# Designing a minibinder against structural protein P5

How does a small protein grip a surface where opposite charges, exposed backbone and aromatic rings lie side by side? Each polar group it covers gives up water and needs a new partner. This is the problem posed by a site on structural protein P5 from Morganellaceae.

The target sequence, possibly one domain of the protein: MTRGIRNNNPGNIDHNSANKWQGQLPHDPKIESRFCRFESPEYGIRALMKLLCNYHKKGYQTVAKMIDRWAPTNENNTSAYINGVAKALGVDPHQVMTVDKVTLIGLAKSIIRHENGKQPYSEATFEKAFELL

The starting binder, 74 residues long: SEEGRRYLRRFYRVLAQAIEAGRRKGLSEEELEEIRHDYKPPRLGQFNLSPEEARRHREESLEELRRALEELRQ

Predicted complex (target, then binder):
């Protein structure tokens, strides 16, 4: 079980004491020193969706811009990430997107697969996470 | 930045060493894949960090990975 799945944080959102996410467990460095922990996967996926919505509001409205803002790495790894997500969604990486339910769930699924090597959650889990927004 | 690019090259070099050490220790392909996903460069775009804070996060993530490598080699 990957670290993100164990934490109910499949987006691997870094802990920041300035941020308090709905359903976030108290930070405990003995359990997890870097990433947030959530009560359930629905809350961790909700946090990922909320982060993506916030990026969209700030003008990061394409797959390329969102991934580059959220998880910048070296150029090759970031390009592979961007292209993988765009392919999964069936969009050009530079196409302006909306943040409707279908798009957000698709983005979340693709990011989770990239972050953990698999996407183990049911459709009902993603729908519940979206309802919690 | 050139500093950030050097850090990333070093990070992924150490990660490759951790994967190799895990393979020698007899970890399964699933366990090796978990190592690939459990150690990541810092996600600094989520925060407004000073250059000094960014360097600290880089150092902490690399130190975490090095500790994991040391344990895999034992």

All structures here are computer models, and the effects on binding are predicted from them, not measured. Each mutant is compared with the reference, the best design so far.

## E64W

Problem: Glu64, in binder helix 3, forms a salt bridge with target Arg3. If we can afford only edits that improve binding, does E64W qualify?

Solution: It doesn't; predicted binding goes down. Tryptophan rests against Arg3, which probably cannot make up for the lost charge pair.

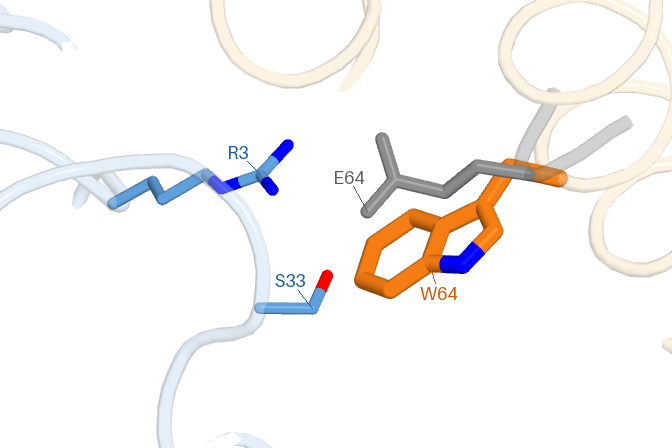
E64W near target Arg3 and Ser33, with the old side chain gray, the new one orange and target residues blue. Dashes in these pictures mark polar contacts in a single prediction; some don't hold up in repeat predictions, and the text doesn't count them.

## R43H

Problem: The binder's loop residue Arg43 pairs with target Glu115 and touches Ala71, but lies near positive Arg34. Would R43H raise or lower binding?

Solution: Neither; predicted binding is about the same. Histidine hydrogen-bonds to target Glu115 and the Asn12 backbone and touches Trp70, plausibly compensating for the salt bridge.

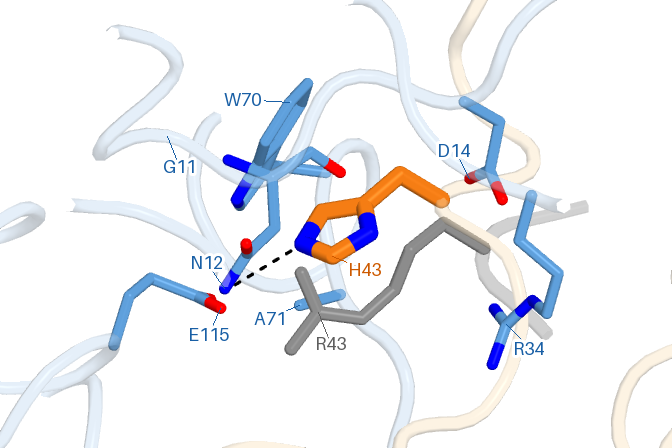
R43H among target Asn12, Arg34, Trp70 and Glu115.

## E64L

Problem: If E64L replaces the binder glutamate paired with target Arg3, does the binder hold on any differently?

Solution: Yes, it loses some hold in the model. Leucine finds no lasting partner, again suggesting that negative charge matters here.

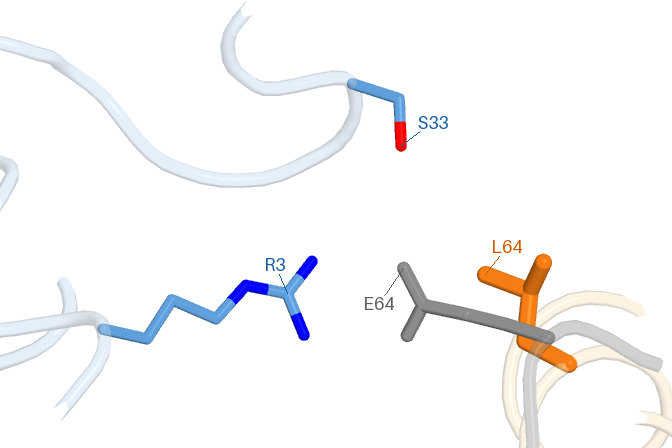
E64L near target Arg3 and Ser33.

## H37N

Problem: His37, in binder helix 2, lies against target Glu115, Asn116 and Gly117, hydrogen-bonding to the Glu115 backbone. Would H37N bind better or worse?

Solution: Neither; the prediction is about the same. Asparagine bonds to the target's Asn116 backbone instead, apparently an even trade.

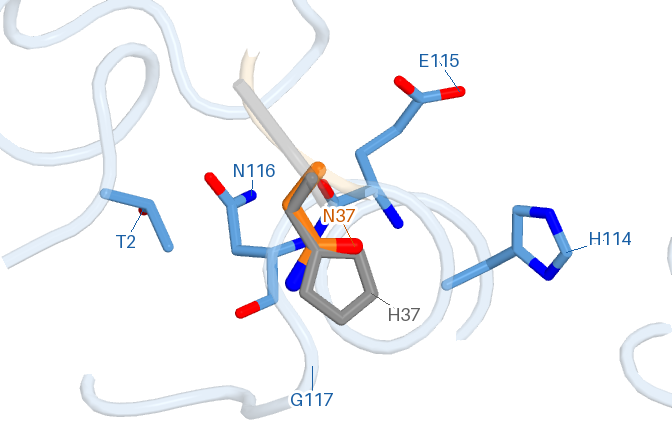
H37N beside target Glu115, Asn116 and Gly117.

## F47Q

Problem: Phe47, in the binder loop, leans on target Asp14 and Asn16. How does F47Q stack up against the reference?

Solution: Roughly level, as computed. Glutamine touches Asn16 and hydrogen-bonds to it, which may offset losing the ring. The starting design remains the reference.

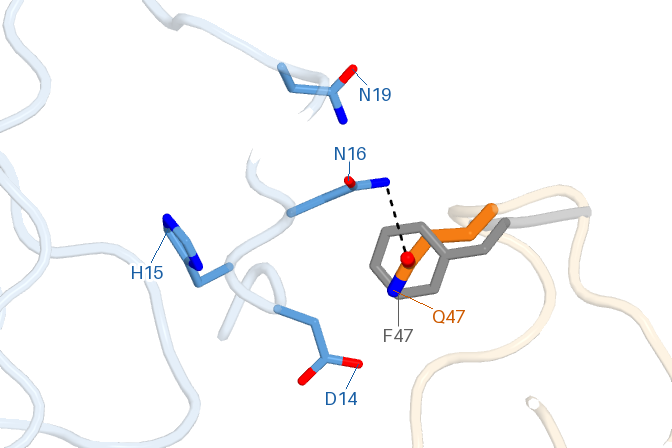
F47Q near target Asp14, Asn16 and Asn19.

## Y12Q

Problem: Tyr12, in binder helix 1, only grazes target Thr73, Asn74 and Asn77. Does Y12Q qualify as an improvement?

Solution: It qualifies; predicted binding goes up, and this mutant becomes the reference. Glutamine makes no persistent contact, but binder Tyr7 and Leu8 now meet target Glu75. The benefit may be indirect, through how the helix settles.

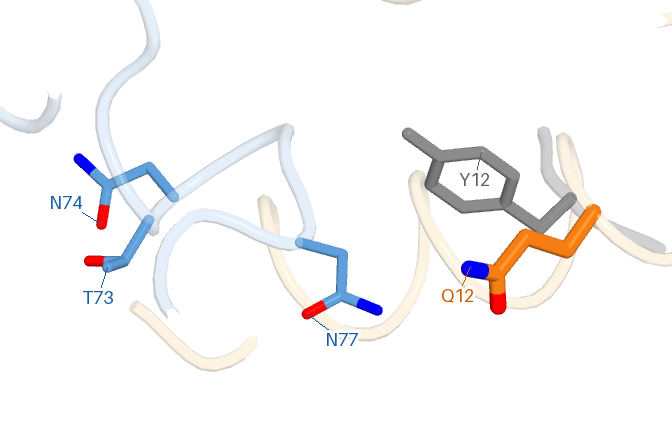
Y12Q with target Thr73, Asn74 and Asn77.

## P42R

Problem: Pro42, in the binder loop, touches target Glu75, and its backbone bonds to Asn76. Should we expect P42R to raise or lower binding?

Solution: Lower it, the model says. Arginine pairs with target Asp14 but also presses against Arg34, where repulsion may outweigh that gain.

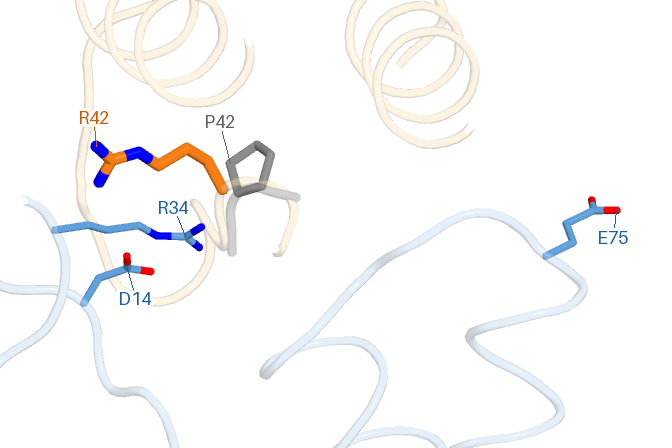
P42R with target Asp14, Arg34 and Glu75.

## K40H

Problem: The binder's loop residue Lys40 engages target Glu115 through both a salt bridge and a hydrogen bond to its backbone, and also contacts Arg34 and Phe35. Does K40H change the hold?

Solution: Yes, the predicted hold weakens. Histidine stays with Arg34 and Phe35 but loses Glu115, probably because it is shorter and mostly uncharged.

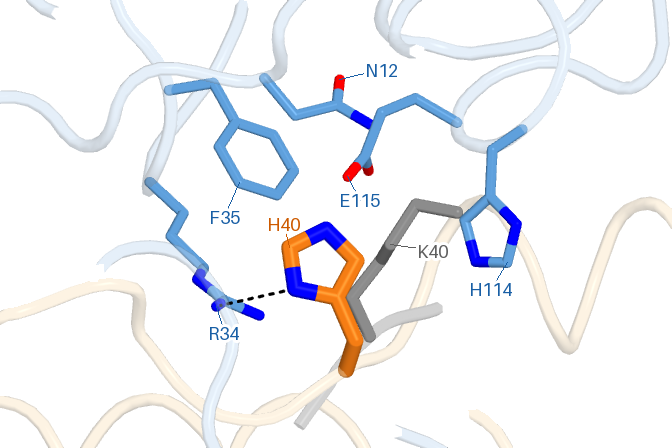
K40H near target Arg34, Phe35 and Glu115.

## P42F

Problem: Binder Pro42 still sits against target Glu75 and Asn76. Would P42F bind better or worse than the reference?

Solution: Better, by prediction, so P42F joins Y12Q in the reference. The ring lies against target Asp14, and the backbone of binder Gly45 gains a bond to target Tyr55. Phenylalanine plausibly suits this spot because it reaches Asp14 without bringing positive charge near target Arg34.

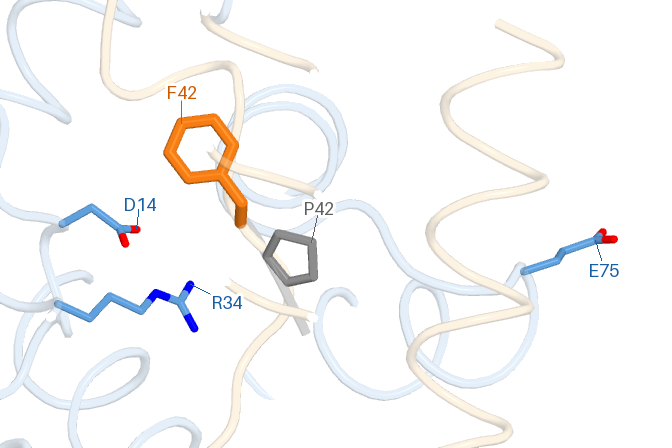
P42F with target Asp14, Arg34 and Glu75.

## K40L

Problem: Binder Lys40 retains its salt bridge and hydrogen bond to target Glu115. How does K40L compare with the reference?

Solution: Far behind in predicted binding. Leucine touches Glu115 but makes neither bond, and the binder shifts position, suggesting that lysine anchors the loop.

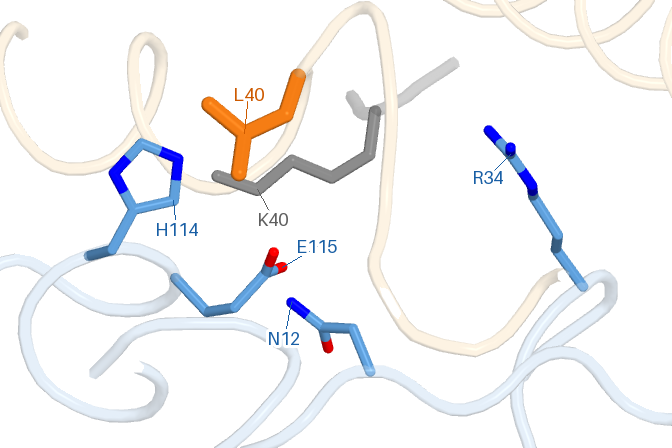
K40L near target Asn12, Arg34 and Glu115.

## E34D

Problem: Glu34, in binder helix 2, hydrogen-bonds to the backbone of target Met1. If only gains count, does E34D earn a place?

Solution: It doesn't; computed binding drops. Aspartate keeps the charge but merely brushes target Thr2. One carbon shorter, it probably cannot reach the Met1 backbone.

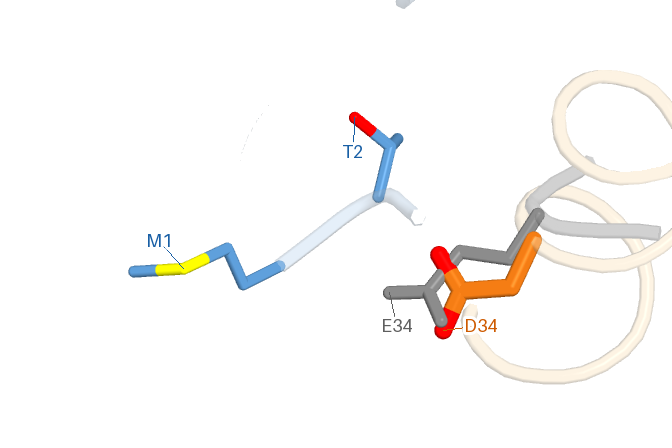
E34D beside target Met1 and Thr2.

## K40W

Problem: K40W puts a large ring in place of the binder lysine that contacts target Glu115 and Arg34. Would binding rise or fall?

Solution: It is predicted to fall steeply. Tryptophan only skims target Arg34 and Asn77, and the binder moves. Bulk seems no substitute for the charge pair.

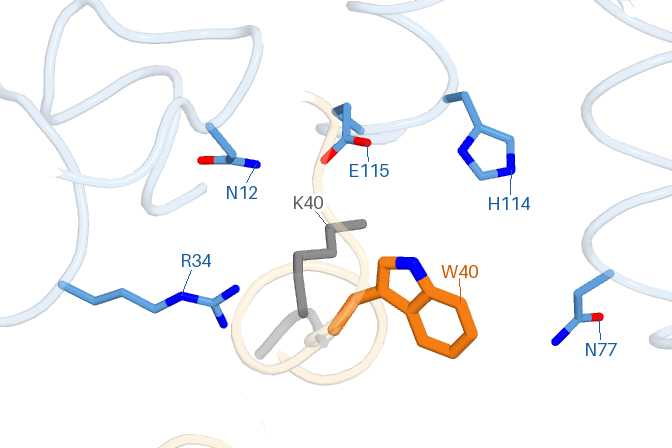
K40W with target Arg34, Asn77 and Glu115.

## R43L

Problem: Binder Arg43 now rests on target Trp70 while pairing with Glu115. With R43L, does the binder hold on differently?

Solution: Yes, its modelled grip is far weaker. Leucine hardly reaches the target, and binder Gln46 loses contacts with target Asp14. Since histidine is tolerated in the starting design, the likely need is a polar link to Glu115.

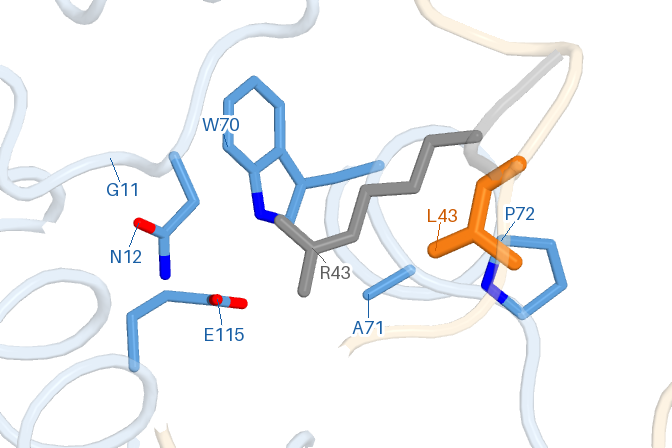
R43L near target Trp70, Ala71, Pro72 and Glu115.

## G45D

Problem: Gly45, in the binder loop, bonds through its backbone to target Tyr55. Would G45D bind better or worse?

Solution: Worse, in the prediction. Aspartate touches Tyr55, but the hydrogen bond disappears. Glycine may allow a backbone shape that aspartate finds costly.

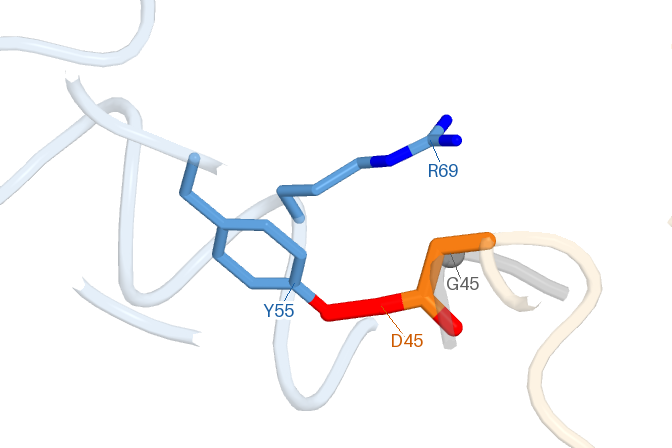
G45D with target Tyr55 and Arg69.

## N48L

Problem: Asn48, in the binder loop, makes only glancing contact with target Lys58. Where does N48L stand against the reference?

Solution: Far behind, as computed. Leucine settles against target Tyr55, the binder shifts, and its His37 and Lys40 each lose a hydrogen bond. The new hydrophobic contact may pull the loop out of place.

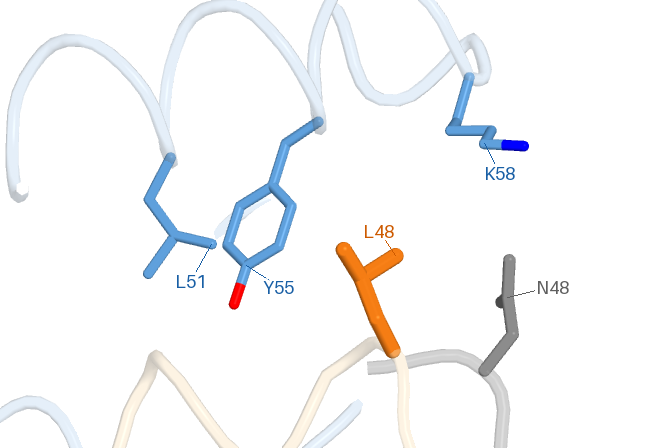
N48L near target Leu51, Tyr55 and Lys58, with the old binder laid onto the new pose.

## E34P

Problem: Binder Glu34 still bonds to the target's Met1 backbone. Does E34P qualify as a gain?

Solution: It doesn't; predicted binding declines. Proline keeps no stable contact. Its side chain cannot hydrogen-bond, a likely cause, and it may also disturb helix 2.

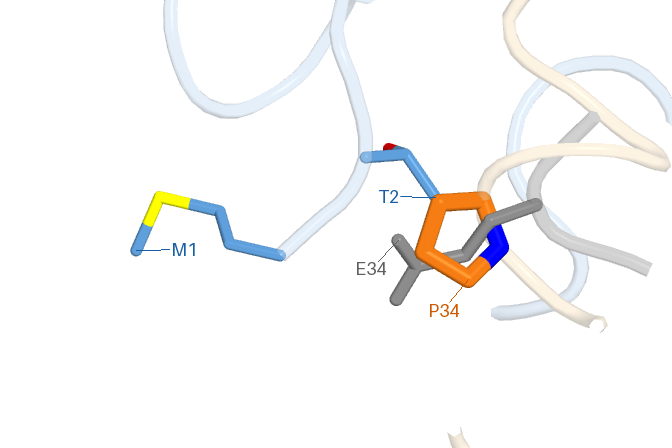
E34P beside target Met1 and Thr2.

## E64D

Problem: Binder Glu64 now pairs with target Arg3 and Arg34 but lies near negative Glu32. Would E64D raise or lower binding?

Solution: Raise it, the model predicts, so the edit is kept. Aspartate holds the Arg3 salt bridge and touches Arg34, while binder His57 and Arg67 gain contacts with target Asn16 and Ser33, respectively. The shorter acid may ease repulsion from Glu32 and let helix 3 sit closer.

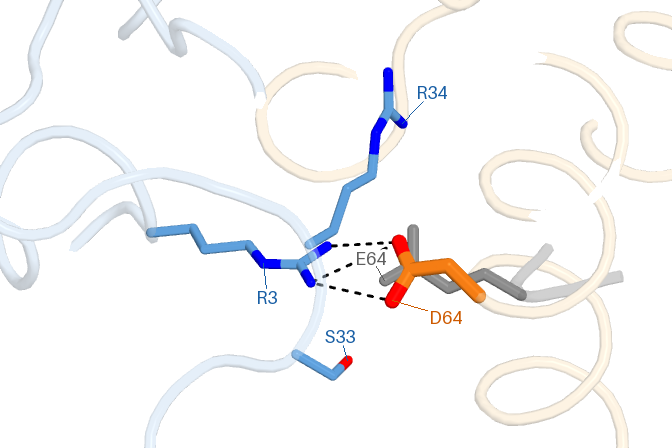
E64D with target Arg3, Ser33 and Arg34.

## What this target wants

The best design carries Y12Q, P42F and E64D. It is predicted to bind far better than the start, with a confidently modelled interface.

Its sequence: SEEGRRYLRRFQRVLAQAIEAGRRKGLSEEELEEIRHDYKPFRLGQFNLSPEEARRHREESLEDLRRALEELRQ

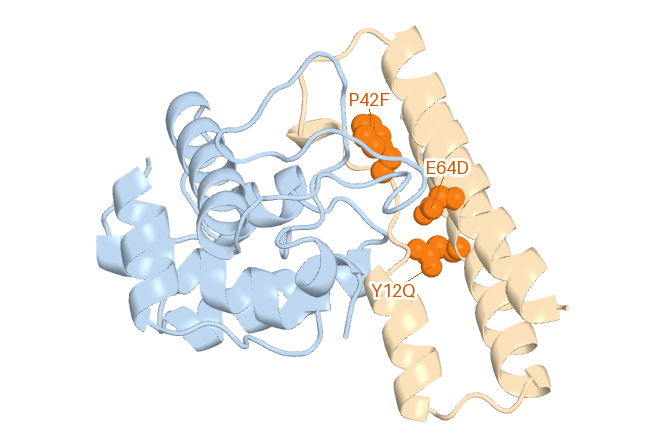
The final complex, with the target pale blue, the binder pale orange and side chains that differ from the start as orange spheres.

The predictions favor a binder loop that meets target Glu115 with polar groups: lysine at position 40, and arginine or perhaps histidine at 43. Nearby, they favor phenylalanine at 42 against target Asp14, glycine at 45 and asparagine at 48.

On the binder's helices, the preferred acid depends on reach: glutamate at 34 for the target's Met1 backbone, and aspartate at 64 for its Arg3. Glutamine is favored over tyrosine at 12, apparently indirectly, while positions 37 and 47 tolerate the amides tried. Binder Asp38 and Gln46 also supply hydrogen bonds, though neither is varied here.

The predictions argue against positive charge at 42, shortening the side chain at 34 and, above all, trading the polar residues at 40, 43 or 48 for hydrophobic ones.